The starting design is a 63-residue minibinder that lays three strands and their neighbouring loops against helices and loops of its target, a class II aldolase/adducin family protein from Actinomycetota.

Target: MTSRNGAGARARLVAHAQRLVPDDLAVGTSGNLSVRLGDEILITPGGMPYDGMTPADIVRIDERGAPADPRRRPSSELPMHRLAYEVSGAGAVVHTHSSYATAVACALDELPAVHYLLAAVGGTVPVVPYATFGSDELAHHMARGLAGRRAVLLGNHGVLTVGATLEEAYGHAVTVEWCAALYHRASQLGSPRILDDAEIEHVGERFRSLGYLAHQQGER

Starting design: MSDSKYGKFYYNYGDEKVLVIFNKETDDLDDIIVVNKKQDKELIKKIKKELKKKGPKELYLKQ

Co-folded model of the target and the binder:
């Protein structure tokens, strides 16, 4: 387990944050990640380049929703992260600006279940209405779409995913982006065949019965 | 804490755990979200009716 200050969790957050740009999940300083640590949240800082980010730059948010050190500036999307925890019970939140998923968020009302892997996030991923970044309205839109799922698309903005662990939440962001790119490509060939809700539920049940496989990956 | 105009609290409606979001200044309901479930429009309407009758701010202050 990490120390009281979450040194291990801070290091994992920095490591994943530094993957965002190379993994084509964010541009510039966009994107943000958090983990829940008891009643507190550790979140990436706002506006900081990922190169040179250190565990000390990760911002601890107390149970009241304020930075424990008031000189620290958390991501402007903190309201959305906090509300994601409230409606999902997750242990980690990942927010990305990946281009294919964001293109869906600009053009469509959902990412259809084009691939069985979307069962891991609840199937079809809804697009919620646009609202200004960092606003309470954005957080409220996000929460409606996320409830009962592990992913949601944010109109004209990006993606939010959740998971029991940071690795899982990040993996969902990768999967959503990959499926969005797949959907785009398949649509160029014709009308993609979409998996129905029954098959998505069936795959979801199978994923749950194999759940120790996800934990084996997180335990390396 | 920041000066959010929104109050938030959990409410139990039968067996459902519900996150209630309301405007602290006007006492208007902003949103009702059934936790960990995809949202059911008819259930949400019933919960909103009950919460409007009870007063979200009153319930919030009892937390």

The binder's first strand runs past target Asp136, His140, Arg82 and Glu86. Its second places Leu19 against target Leu83 and Ile21 against His140. In the third, Asp31 forms a salt bridge with target Arg144, and Ile33 rests on Val87, Ala143 and Arg144. The following loop reaches target Val87, Gly122, Gly148 and Arg149. Throughout, residues numbered up to 63 are the binder's, and higher numbers are the target's.

All structures and outcomes here are computed rather than measured, with each effect judged by comparing predicted interfaces. Every round mutates the best design so far and is compared with it.

## Round 1: positions 6, 10 and 35

With p.Tyr6Trp + p.Tyr10Phe + p.Val35Ser, predicted affinity is far lower, and no reliable placement emerges. Phenylalanine lacks the hydroxyl Tyr10 offers target Glu86, serine is a more polar neighbour for Val87, and tryptophan adds bulk beside Asp136 and His140. Any of these could be responsible.

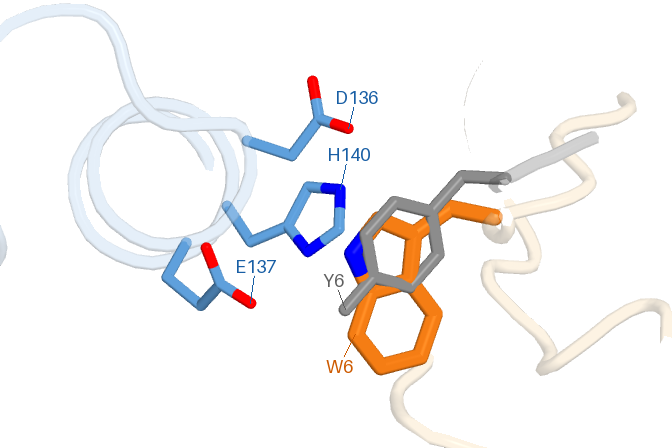
Close-up of p.Tyr6Trp by target Asp136, Glu137 and His140, with the old side chain gray, the new one orange and target residues blue. Dashes in these pictures mark polar contacts in a single prediction; the text goes by what most predictions agree on, which may be fewer bonds.

## Round 2: positions 19 and 33

After p.Leu19Val + p.Ile33Leu, computed binding goes down sharply, and the binder's position becomes uncertain. Leu19 meets target Leu83, while Ile33 covers Val87, Ala143 and Arg144. Both replacements stay hydrophobic, suggesting that shape matters at one or both sites.

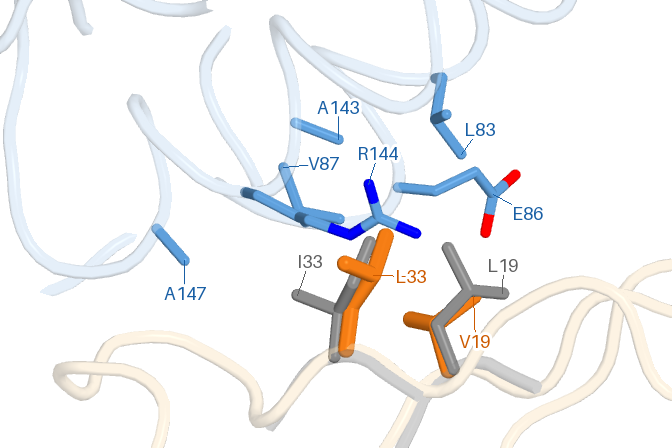
p.Leu19Val + p.Ile33Leu near target Leu83, Val87, Ala143 and Arg144.

## Round 3: positions 33, 44 and 51

The combination p.Ile33Val + p.Ile44Arg + p.Leu51Val gives much higher predicted affinity and becomes the best design so far. Val33 keeps isoleucine's partners with a smaller side chain. Arg44, on the binder's helix, newly lies against target Arg144 despite their shared charge; arginines can stack their flat ends. Position 51 makes no lasting target contact either way.

Elsewhere, Lys8 gains contact with target Leu83 and Gln39 with Arg144, while Asp31 loses its packing against Arg144 but keeps the salt bridge. The credit cannot be divided among the mutations.

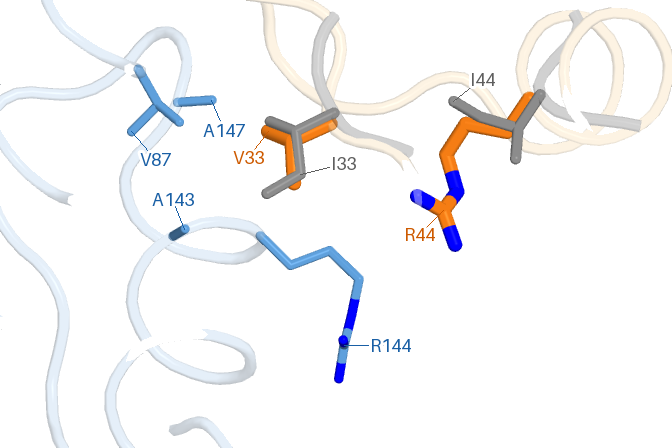
p.Ile33Val + p.Ile44Arg with target Val87, Ala143 and Arg144.

## Round 4: positions 10, 19 and 33

Under p.Tyr10Val + p.Leu19Arg + p.Val33Phe, predicted affinity is much lower, with no dependable model of the complex. Valine cannot make Tyr10's hydrogen bonds to target Glu86, arginine brings charge toward hydrophobic Leu83, and phenylalanine may crowd the surface around Ala143.

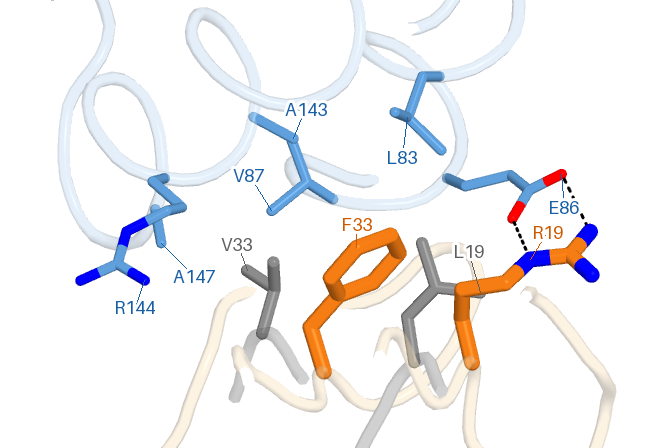
p.Leu19Arg + p.Val33Phe beside target Leu83, Val87, Ala143 and Arg144.

## Round 5: position 6

Computed binding goes down with p.Tyr6His. The smaller ring still touches target Asp136 and His140 but misses Glu137, to which Tyr6 hydrogen-bonds in the best design so far. Hydrogen bonds from Ser4 to Asp136 and Asp30 to His140 also vanish, as does Arg44's packing with Arg144. Tyrosine's reach may steady this whole region.

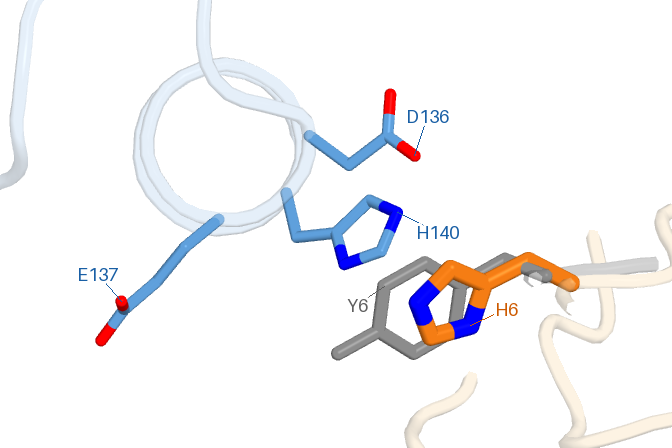
p.Tyr6His among target Asp136, Glu137 and His140.

## Round 6: position 31

The single mutation p.Asp31Asn leaves predicted affinity far lower. Asparagine hydrogen-bonds to target Arg144 and the His140 backbone, but the salt bridge is gone, and Lys8 loses contact with Leu83. Since the two side chains are similar in size, the negative charge is probably what counts.

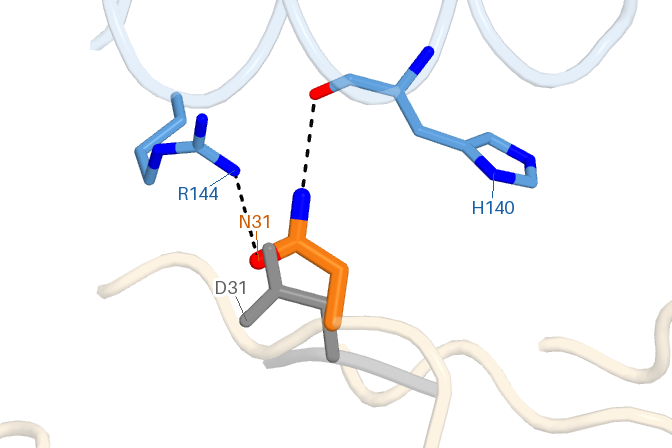
p.Asp31Asn next to target His140 and Arg144.

## Round 7: position 19

On its own, p.Leu19Gln sends computed binding steeply down, and the binder finds no trustworthy position. A polar amide is presumably a poor substitute for leucine against target Leu83, though an effect on the binder's own fold is also possible.

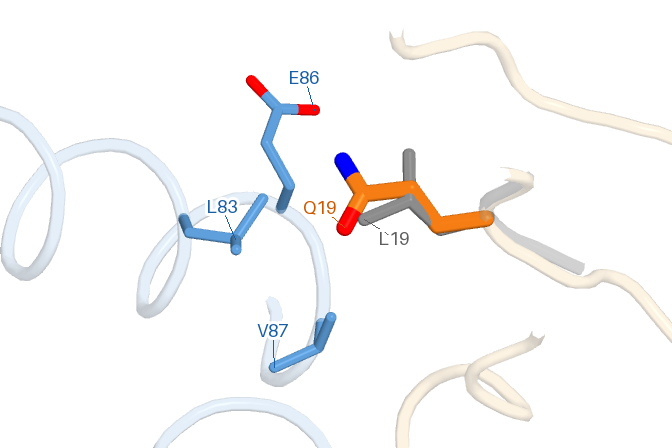
p.Leu19Gln, laid onto the earlier design's pose, by target Leu83, Glu86 and Val87.

## Round 8: positions 30 and 36

Predicted affinity is higher with p.Asp30Glu + p.Asn36Gln, and both are carried forward. Glu30 leans against target His140, where aspartate made a hydrogen bond. Gln36 keeps asparagine's backbone-to-backbone hydrogen bond with Val87 and its contact with Ser88. These small differences do not explain the gain.

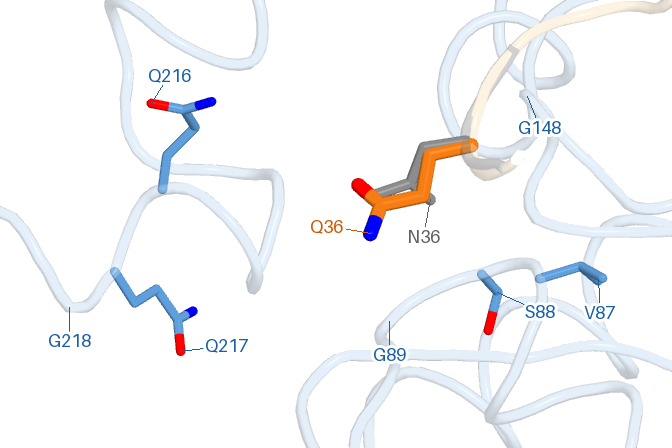
p.Asn36Gln near target Val87, Ser88 and Gly89.

## Round 9: positions 10, 33 and 44

For p.Tyr10Lys + p.Val33Ile + p.Arg44Ile, computed binding goes down. Lys10 trades tyrosine's hydrogen bonds to the side chain and backbone of target Glu86 for a salt bridge. Ile33 has the same partners as valine, and Ile44 gives up the contact with Arg144. Because two earlier mutations are reversed here, lysine's own effect is unknown.

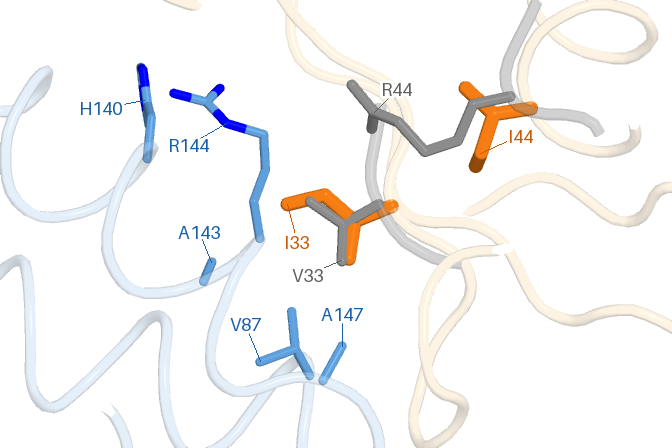
p.Val33Ile + p.Arg44Ile with target Val87, Ala143 and Arg144.

## Round 10: position 19

Tried on the updated design, p.Leu19Gln again yields far lower predicted affinity and an unresolved binding position. The mutations from round 8 evidently do not make up for losing leucine beside target Leu83.

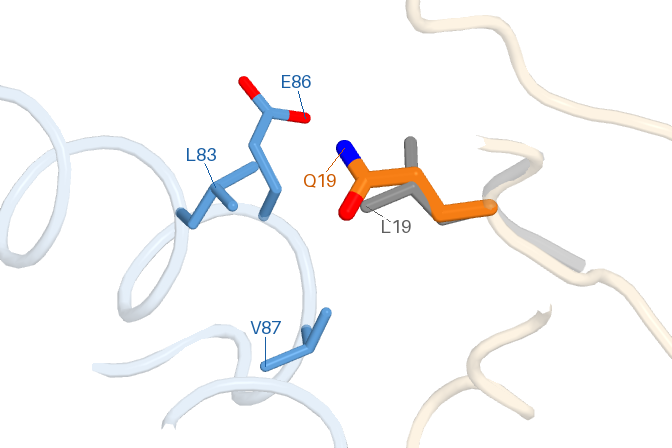
p.Leu19Gln, overlaid on the earlier design's pose, with target Leu83, Glu86 and Val87.

## Round 11: position 37

With p.Lys37Glu, computed binding goes down heavily, and the model cannot place the binder reliably. Lys37 only grazes target Ala147 and Gly148, so its contacts do not account for this. Reversing the charge might disturb the binder's loop.

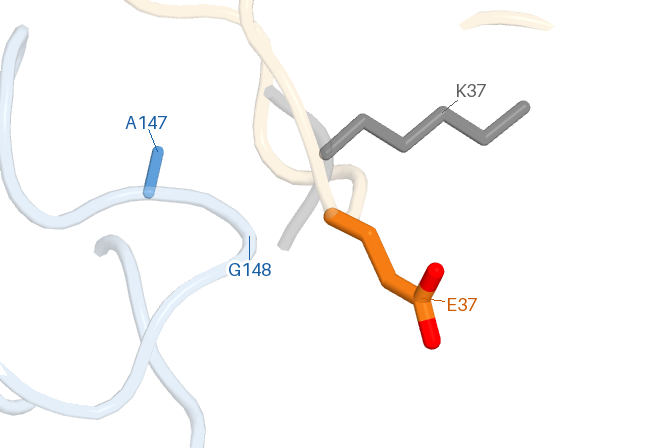
p.Lys37Glu, laid onto the earlier design's pose, near target Ala147 and Gly148.

## Round 12: position 36

Predicted affinity is much lower after p.Gln36Thr. The backbone hydrogen bond to target Val87 and the contact with Ser88 give way to a contact with Gly218, and Tyr6 stops packing against Glu137. Threonine branches close to the backbone, unlike asparagine and glutamine, and may shift the loop out of line.

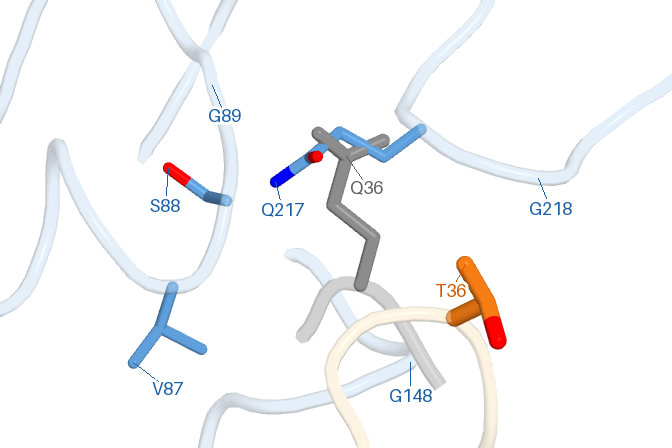
p.Gln36Thr among target Val87, Ser88 and Gly218.

## Round 13: positions 33 and 38

The pair p.Val33Met + p.Lys38Tyr takes computed binding a long way down, leaving no credible arrangement. Methionine may be too long for valine's place by target Ala143. Lys38 lies along Gly148 and Arg149 and hydrogen-bonds to the Gly122 backbone, a reach that a rigid ring may not reproduce.

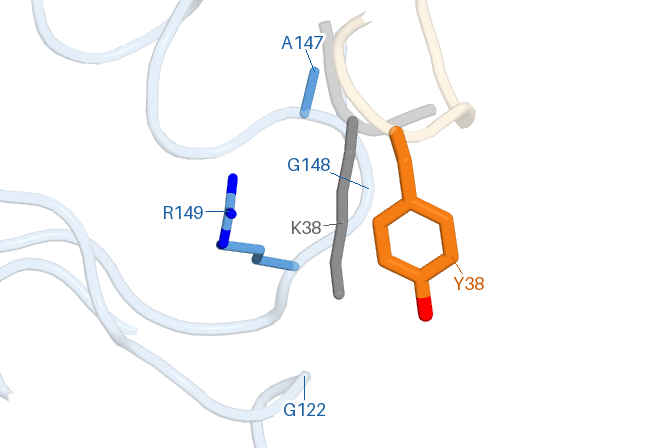
p.Lys38Tyr, overlaid on the earlier design's pose, by target Gly122, Gly148 and Arg149.

## Round 14: position 8

Computed binding goes up with p.Lys8Tyr, making this the best design so far. Tyrosine keeps lysine's contact with target Leu83 and also reaches His140, both resting against it and forming a hydrogen bond. A ring tipped with a hydroxyl seems well suited to spanning a hydrophobic and a polar neighbour.

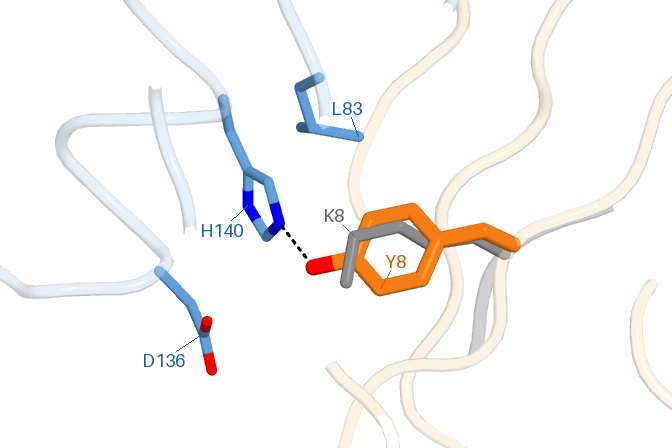
p.Lys8Tyr with target Leu83, Asp136 and His140.

## Round 15: position 30

Predicted affinity is essentially unchanged by p.Glu30Arg, which is not kept. Glu30 now only brushes target His140, whereas arginine lies against it and forms a hydrogen bond. The position appears to tolerate either charge, and added contacts need not bring a gain.

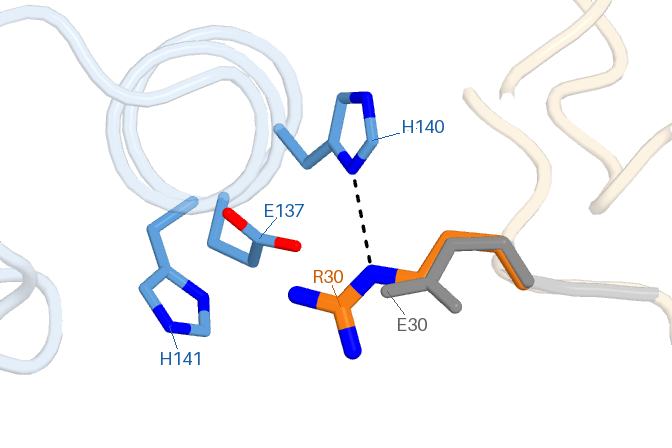
p.Glu30Arg beside target Glu137, His140 and His141.

## Round 16: positions 19, 31 and 38

Together, p.Leu19Asn + p.Asp31Asn + p.Lys38Asp give far lower predicted affinity and no settled complex. Leu19, now only lightly touching target Leu83, Glu86 and Val87, turns polar, and position 31 loses the charge that pairs with Arg144. Aspartate at 38 might attract Arg149 but cannot donate lysine's hydrogen bond to Gly122. Its own effect is hidden by the other mutations.

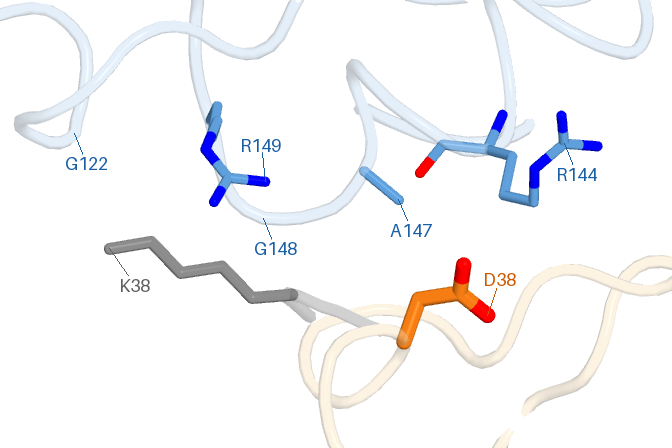
p.Lys38Asp, laid onto the earlier design's pose, near target Gly122, Gly148 and Arg149.

## Round 17: positions 19 and 31

Computed binding goes down greatly with p.Leu19Thr + p.Asp31Glu, and the binder's placement is again unreliable. Glutamate keeps the charge that pairs with target Arg144 but is longer, while threonine shortens the side chain facing Leu83. Every design replacing Leu19 has fared poorly, so this says little about glutamate.

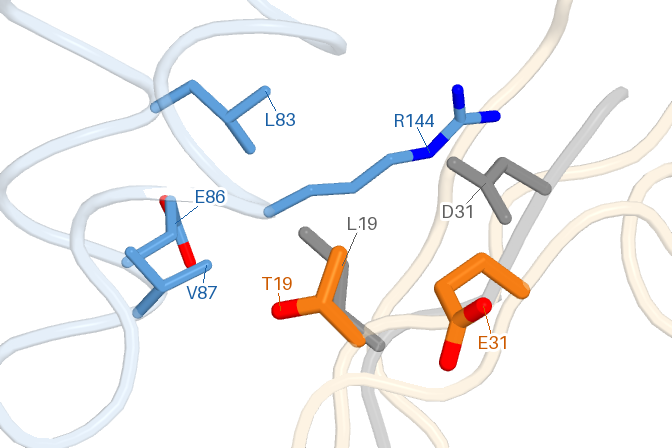
p.Leu19Thr + p.Asp31Glu with target Leu83, Glu86, Val87 and Arg144.

## Round 18: position 6

With p.Tyr6Arg, predicted affinity is much lower. Arginine keeps contact with target Asp136 and His140 and forms salt bridges with Asp136 and Glu137. However, Ser4's hydrogen bond to Asp136 and Arg44's packing with Arg144 disappear, as they do with histidine. Tyrosine's shape probably matters more here than matching the nearby charges.

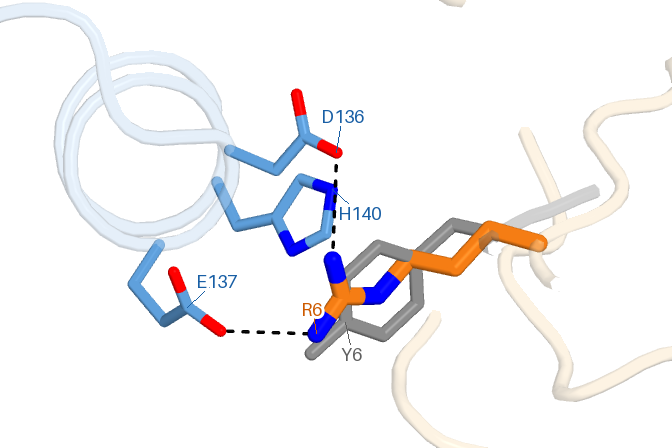
p.Tyr6Arg among target Asp136, Glu137 and His140.

## The final design and what the target wants

The best design overall comes from round 14 and carries p.Lys8Tyr + p.Asp30Glu + p.Ile33Val + p.Asn36Gln + p.Ile44Arg + p.Leu51Val. Its interface is modelled with confidence, and its predicted affinity is far higher than the starting design's.

Final design: MSDSKYGYFYYNYGDEKVLVIFNKETDDLEDIVVVQKKQDKELRKKIKKEVKKKGPKELYLKQ

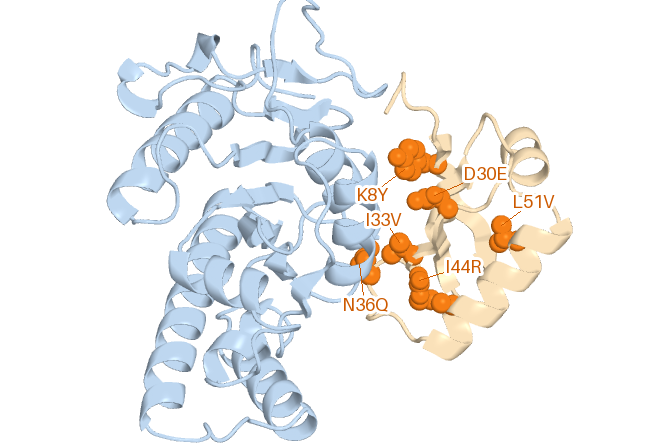
The whole final complex, with the target pale blue, the binder pale orange and side chains that differ from the start as orange spheres.

The predictions favor tyrosines along the first strand: Tyr6 against target Asp136, Glu137 and His140, and Tyr8 spanning Leu83 and His140. They also favor leucine at 19 near Leu83, negatively charged Asp31 paired with Arg144, and a residue at 36, such as glutamine, that preserves the backbone hydrogen bond to Val87. Lys37 is worth keeping for reasons its contacts do not reveal, while position 30 accepts either charge.

Other preferences rest on combined mutations and are less certain: Tyr10 hydrogen-bonding to target Glu86, compact hydrophobic residues at 33 and 35 over Val87, Lys38 reaching the Gly122 backbone, and Arg44 alongside Arg144.

The predictions argue against polar replacements at 19, neutralizing 31, threonine at 36, glutamate at 37, and histidine or arginine at 6. On this surface, they favor a side chain that preserves its neighbours' interactions over one that simply offers an opposite charge.